Client: What is the target, and where is the site?

Consultant: It is a bacterial FAD-binding PCMH-type domain-containing protein, possibly just one domain of it. The site is a patch of loops and short helices, and the binder is a 118-residue nanobody. Structures and effects on binding alike are computed judgments about a predicted interface, not measurements.

Client: Here is the target sequence: MKPAVFDYLAGDSLADAKAALSAGVKPMAGNQSLGPMLNLRLARPGRLVDIAMLPELRAVAETATGLRLGAAITHAEIEDGEAPDPTGGWLREAAAGIAYRAVRNRGTLGGSLAHADPAADWAIVMTGLNATAIIDGPAGRREIAMADFITGPFATALGEGDLLVAIEVPKPGPDARWGYWKFCRQIGEFAKASATVLVDPAKHVNRCVLGALGRQPLVLAESQAVIEGRLSPRDAVAQALPGWPPEALALHATALERALAQANGE

And the starting nanobody: QVKLEESGGGLVQAGGSLRLSCAASGSIDSNFLIGWFRQAPGKEREFVADISLNDGSTYYADSVKGRFTIYRDNYKNTVYLQMNSLKPEDTAVYYCNAANILSGIQYWGQGTQVTVSS

The two are predicted to dock like this:
């Protein structure tokens, strides 16, 4: 089917998109919604703003500390290397693990994060990389750490009239290491358990994150002890998830073990 | 969540036809692709066809183009796979799949057996 280009306000700027949203025009981004559902029907007085066509939301820009990726960049564009990957392949690897190719051709980085499904890949990956969400709303632009952007299952810091415009990913130091592991019953299923590990010696970063918890990703307070081998993944997970069933604890602990192994080149 | 209920599998002679049905329920909306994968014994699960709940666009694996047609019932969240000119190579367990375009999360049915005898 054809690309989704519909009637929208004159001008191709974010300011025009924000004005349309405040007037009740629904956003769309290649079937991605940042709040209200995207709708291609000709409903009265249905108008859509196609934010996927906004240059600002498709832009890639270097920053002082990393790379800012426009929210409308697709999973396939990251997977194919059409969007730069400041991590040297980690984002590309994560994108390639999302669903199957037809989904990756249409799904966007911003749409996935704004949807905030607890089992989704980008939520835990971007939390693990300590990425920053760039939000532009009625009160102006603001930046929020990814760990604070996702506030619960299917819930974010986005308010009415807000747009998630970009994600800023810190550039890893020269000796940085990363692992990401998820358990699914079938290829492309949502994760039953997932974990990321980031070790960046030049920046003194030691970060372990658990995902697929039915809530926002959980950054482990004892990340450094886990990475340094002073606290086992099994014990760290048991401490972080009190009262969870033993089978779930074991699966999350194994995910963390495997993410650690990946980060260590094993 | 999303639940998928498959039906319509069975035994058919080569050259025959079958129609598979997948009824989707739960937290499903226009952000989903619904489709079919299949897995023959000893082989990897492979994509067959899907349809977008947003715009009705379809996509087919090369091995089934021209023989299979995927379509939806607009009044129910039910997707059908019409399989014509069936070959023994089409013998597999067929799984319904629902994929959320926003999150990339997928849901799977239990599978239905299709057996094509020569």

How do they meet?

Consultant: I number each chain sequentially, without an antibody scheme. The binder's CDR3 lies across target Arg106, Ser112, His115 and Phe190. Its framework residues Phe37 and Phe47 rest against target Tyr100, to which Asp50 in CDR2 hydrogen-bonds.

Client: Relative to this starting incumbent, the best design so far, is the Ser30Asp variant a tighter or a looser binder?

Consultant: Tighter, by prediction, so it becomes the incumbent. Neither serine nor aspartate at this CDR1 position keeps a lasting contact with the target. The added negative charge might act at a distance, but the contacts do not explain the gain.

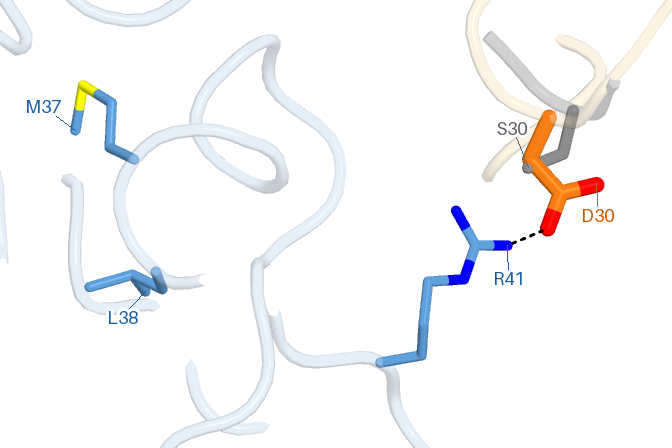
Ser30Asp near target Met37, Leu38 and Arg41, with the old side chain in gray, the new one in orange and target residues in blue. Dashes in these pictures mark polar contacts in a single prediction; a bond that most other predictions lack is treated as absent in the text.

Client: Would Ser103Tyr+Gly104Thr outcompete the incumbent?

Consultant: No, it is predicted to lose badly. In CDR3, Ser103 sits against target Asp117, while Gly104 grazes target Ile98, Ala99 and Val103. The variant has no reliable placement on the target. Both replacements add bulk, so crowding is plausible, but I cannot blame either individually.

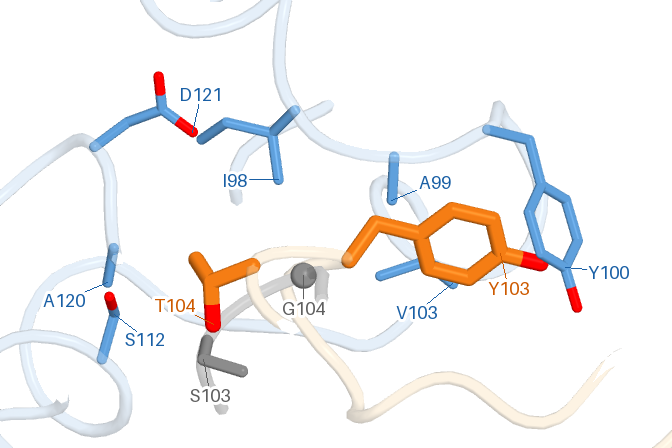
Ser103Tyr+Gly104Thr laid onto the earlier design's pose, with target Ile98, Ala99, Tyr100, Val103 and Ser112.

Client: Does Asp55Asn bind more tightly than the incumbent?

Consultant: No, less tightly in the model. Asp55, in CDR2, has no consistent target contact. Asparagine drops the charge and hydrogen-bonds to the backbone of target Gly30, but binder Ala99 loses its packing against target Tyr100. The new bond apparently does not offset what is given up.

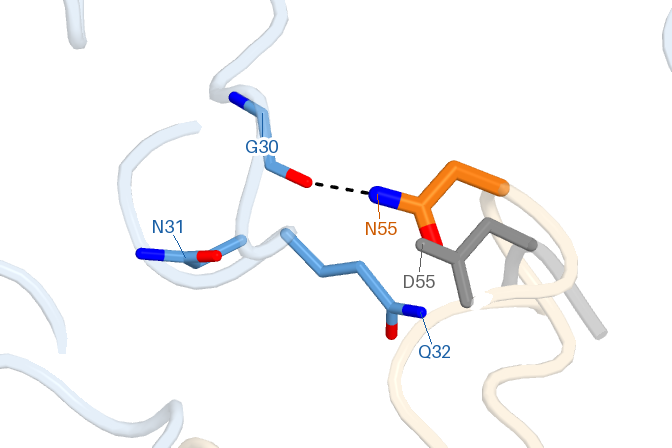
Asp55Asn beside target Gly30, Asn31 and Gln32.

Client: Is Leu102Asn tighter or looser?

Consultant: Neither; predicted affinity roughly matches the incumbent's. This CDR3 leucine contacts target Ser33, Pro36, Gly111 and His115, with a backbone hydrogen bond to Ser112. Asparagine gives up Ser33 and Pro36 but keeps the rest. Meanwhile binder Asn54 bonds to the backbone of target Asn31, and binder Ile101 meets target Gln32. The trade seems even, and leucine stays.

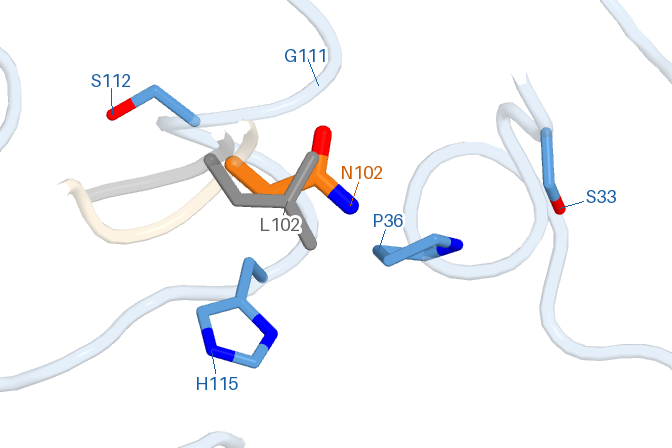
Leu102Asn among target Ser33, Pro36, Gly111, Ser112 and His115.

Client: Would Ile105His outcompete the incumbent?

Consultant: Yes, the prediction is that it would. Further along CDR3, isoleucine leans on target Ala119, whereas histidine lies against target Phe190. A flat imidazole ring may be a better partner for that aromatic side chain. The incumbent now carries Ser30Asp+Ile105His.

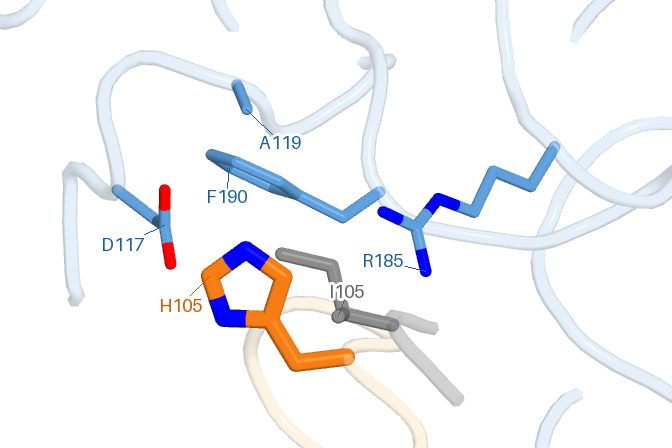
Ile105His with target Asp117, Ala119, Arg185 and Phe190.

Client: Does Leu102Ile bind more tightly than this incumbent?

Consultant: No, it is expected to bind less tightly. Isoleucine still reaches target Pro36 and His115, but loses Gly111 and the backbone bond to Ser112. It is as hydrophobic as leucine, so shape is the likely cause: branching next to the backbone may keep the loop from settling.

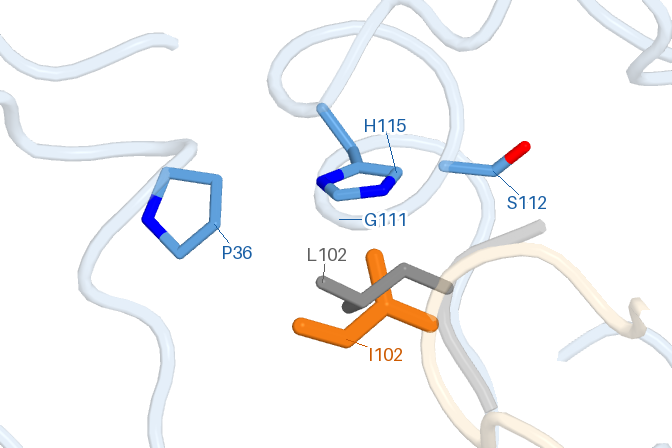
Leu102Ile with target Pro36, Gly111, Ser112 and His115.

Client: Is Asp55Leu a tighter or a looser binder?

Consultant: Much looser, as modelled. Asp55 only brushes target Gly30 in this incumbent. Leucine finds target Leu48, but binder Ser57 loses its hydrogen bond to target Arg106, binder Tyr59 leaves target Ala102, and binder Leu102 loses its bond to target Ser112. The new hydrophobic contact may pull the nanobody out of position.

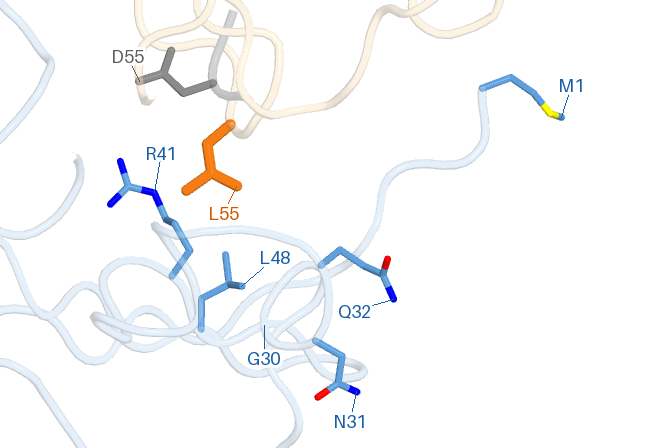
Asp55Leu with target Gly30, Asn31, Gln32, Arg41 and Leu48.

Client: Would Asp55Asn outcompete the incumbent now that His105 is present?

Consultant: Plausibly not; they look evenly matched in the prediction. Aspartate's faint touch on target Gly30 disappears, and asparagine forms nothing stable. Its earlier penalty does not recur, so the effect may depend on the background. Aspartate stays.

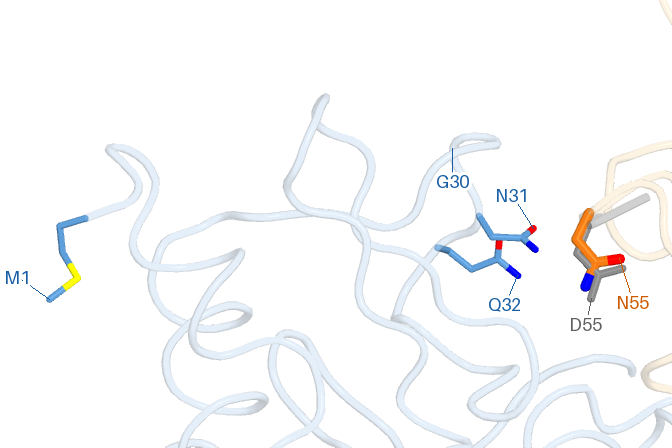
Asp55Asn near target Met1, Gly30, Asn31 and Gln32.

Client: Does Ser52Asp+Leu102Asn bind more tightly?

Consultant: No, computed binding is weaker. In CDR2, Ser52 hardly reaches target Arg106, and aspartate makes a salt bridge with it. However, Asn102 keeps only target His115, losing Pro36, Gly111 and the Ser112 bond, and binder Tyr59 leaves target Ala102. Forming the charge pair may shift the loops, though this variant cannot separate the two replacements.

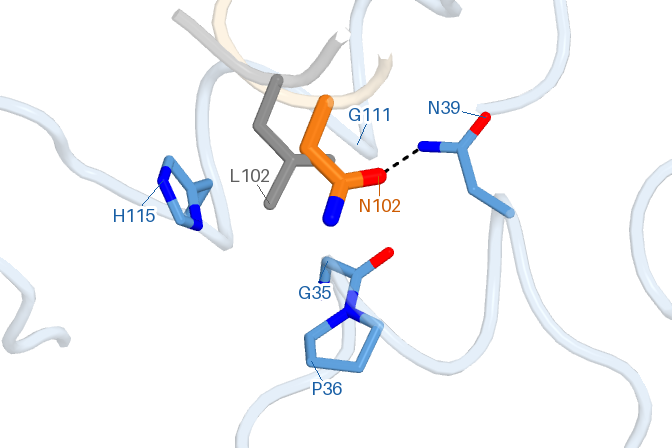
Leu102Asn with target Gly35, Pro36, Asn39, Gly111 and His115.

Client: Is Leu102Asn alone tighter or looser than this incumbent?

Consultant: Neither; modelled affinity is about equal, so leucine stays. Asparagine lets go of target Pro36 but holds Gly111, His115 and the backbone bond to Ser112. That points to Ser52Asp, alone or through the pairing, as the cause of the previous loss.

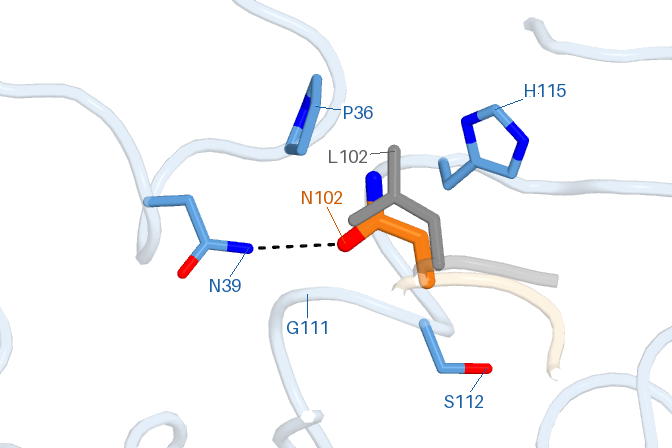
Leu102Asn with target Pro36, Asn39, Gly111, Ser112 and His115.

Client: Would Asp55Asn+Leu102Asn outcompete the incumbent?

Consultant: Plausibly not; the prediction is about a tie. Asn55 has no persistent partner. Asn102 retains target His115 and the Ser112 bond while losing Pro36 and Gly111. Each replacement is neutral on this background, as is the pair, and neither is carried forward.

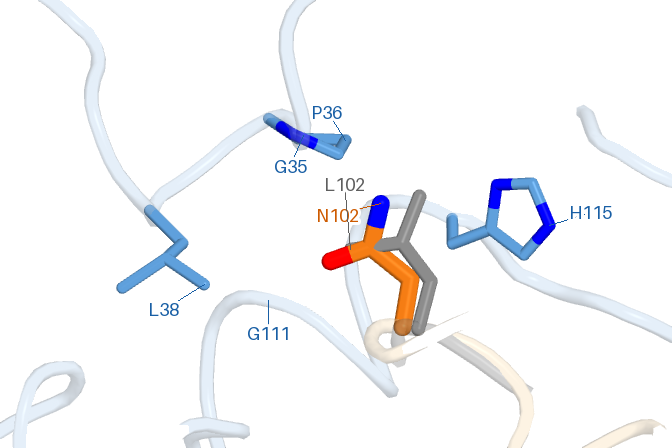
Leu102Asn with target Gly35, Pro36, Leu38, Gly111 and His115.

Client: Does Asp50Gln bind more tightly?

Consultant: No, far less tightly by prediction. Asp50 hydrogen-bonds to target Tyr100 and forms a salt bridge with target Arg106. With glutamine, no trustworthy binding arrangement emerges. It is longer and uncharged, so it cannot make the salt bridge and probably misplaces the hydrogen bond too.

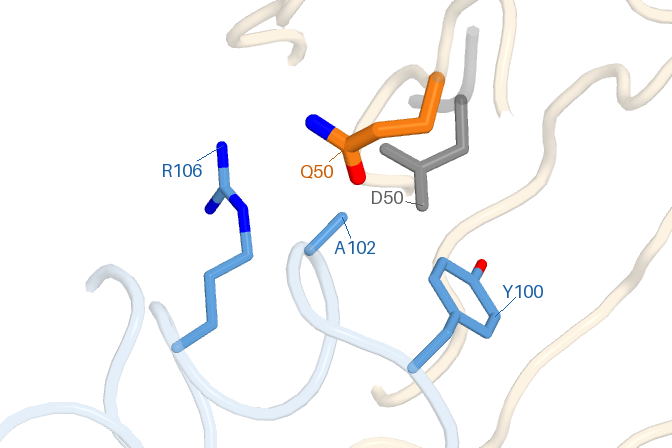
Asp50Gln with target Tyr100, Ala102 and Arg106.

Client: Is Leu102Lys tighter or looser?

Consultant: Far looser in the model. Leucine nestles among target Pro36, Gly111 and His115, while the lysine variant finds no convincing pose. Since asparagine is tolerated, polarity is unlikely to be the problem. A long, positively charged side chain probably cannot be accommodated.

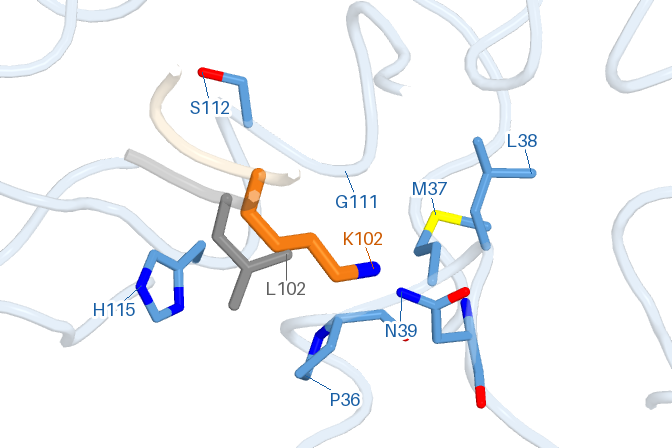
Leu102Lys with target Pro36, Asn39, Gly111, Ser112 and His115.

Client: Would His105Thr outcompete the incumbent?

Consultant: No, it is expected to lose. Histidine rests against target Phe190, which the shorter threonine scarcely reaches. Together with the isoleucine result, this suggests that a ring suits the position better than a branched side chain.

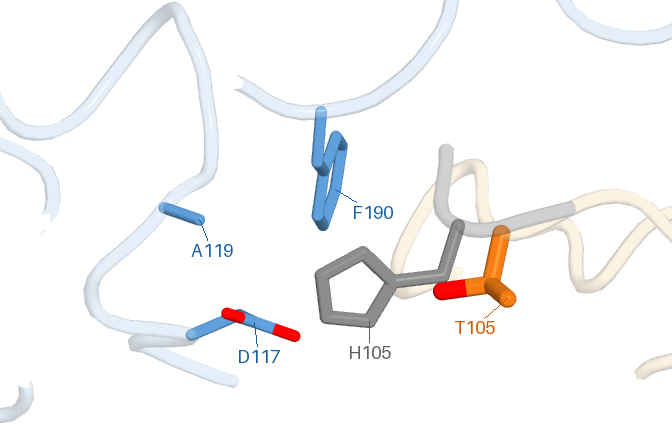
His105Thr with target Asp117, Ala119 and Phe190.

Client: Does Asp55His bind more tightly?

Consultant: No, less tightly, as computed. Where aspartate skims target Gly30, histidine contacts target Asn31 and Gln32 and hydrogen-bonds to the Asn31 backbone. Those added contacts do not explain a loss. Like leucine, histidine is bulkier and lacks the negative charge, and either difference could matter.

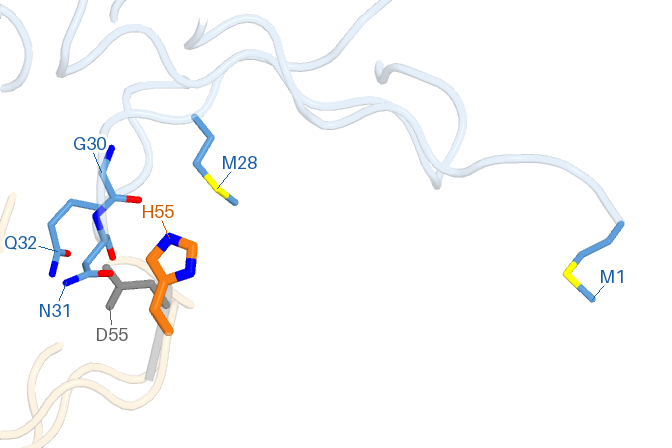
Asp55His with target Met28, Gly30, Asn31 and Gln32.

Client: Is Gly56Arg tighter or looser?

Consultant: Looser, by prediction. Neither residue holds on to the target from this CDR2 position, yet binder Leu102 loses its backbone bond to target Ser112. Glycine permits backbone angles that other residues resist, so replacing it may alter the loop and how the nanobody sits.

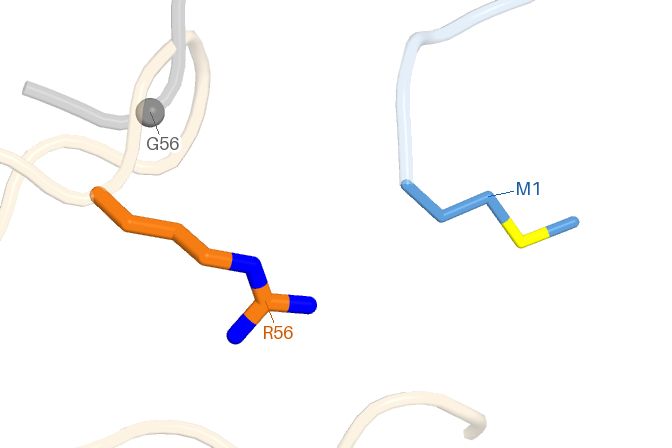
Gly56Arg near target Met1.

Client: Would Asn100Thr+Leu102Asn outcompete the incumbent?

Consultant: Yes, by a wide predicted margin, and it becomes the incumbent. In CDR3, Asn100 lightly touches target His115, and threonine touches target Val103 just as lightly. The larger change is at Asn102. It trades leucine's contacts with target Pro36, Ser112 and His115 for hydrogen bonds to the backbones of target Ser33 and Thr108, another to Thr108, and one from its own backbone to target His75. It still lies against Gly111.

Binder Ser103 leaves target Asp117 and hydrogen-bonds to target Ser112 and His115, while binder Ala99 loses target Tyr100. Leu102Asn alone is neutral, so threonine may let the loop resettle where the amide finds partners. Asn100Thr never appears alone, so I cannot say whether it needs Asn102.

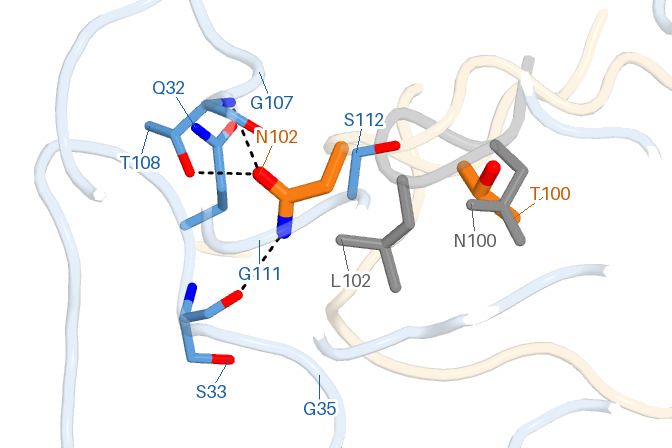
Asn100Thr+Leu102Asn with target Gln32, Ser33, Gly107, Thr108, Gly111 and Ser112.

Client: Which design is best overall?

Consultant: The one carrying Ser30Asp+Asn100Thr+Leu102Asn+Ile105His. Its modelled interface is confident, and it is predicted to bind far better than the start.

Its sequence is: QVKLEESGGGLVQAGGSLRLSCAASGSIDDNFLIGWFRQAPGKEREFVADISLNDGSTYYADSVKGRFTIYRDNYKNTVYLQMNSLKPEDTAVYYCNAATINSGHQYWGQGTQVTVSS

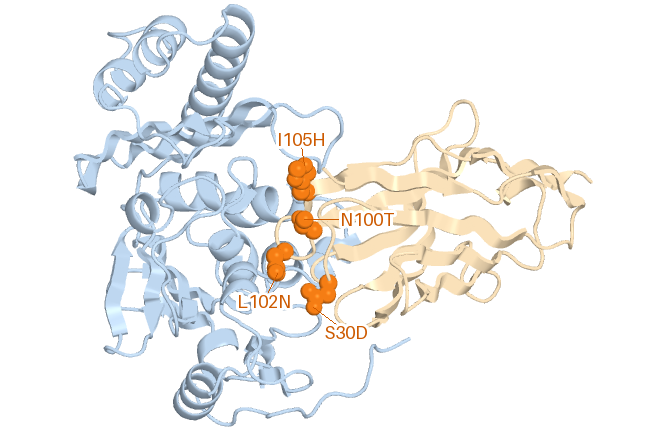
The final complex, with the target in pale blue, the binder in pale orange and side chains that differ from the start as orange spheres.

Client: What does this target want from a binder?

Consultant: The predictions favor a short acidic side chain at binder position 50, engaging target Tyr100 and Arg106. Around it, binder Phe37, Phe47 and Gln106 cover target Tyr100, while binder Leu33, Ser57 and Ile101 meet target Arg106, though these positions go unvaried.

In CDR3, they favor Thr100 together with Asn102, whose small amide bonds to target Ser33 and Thr108. They also favor small residues at 103 and 104, with Ser103 bonding to target Ser112 and His115, and a histidine ring at 105 against target Phe190. Away from the main contacts, they favor aspartate at binder 30 and keeping Asp55 and Gly56.

They disfavor removing the charge at binder 50, lysine or isoleucine at 102, enlarging 103 and 104 together, and bulky residues at 55 or 56. They also caution against valuing a new contact in isolation: even a salt bridge to target Arg106 can accompany weaker predicted binding when established contacts are lost.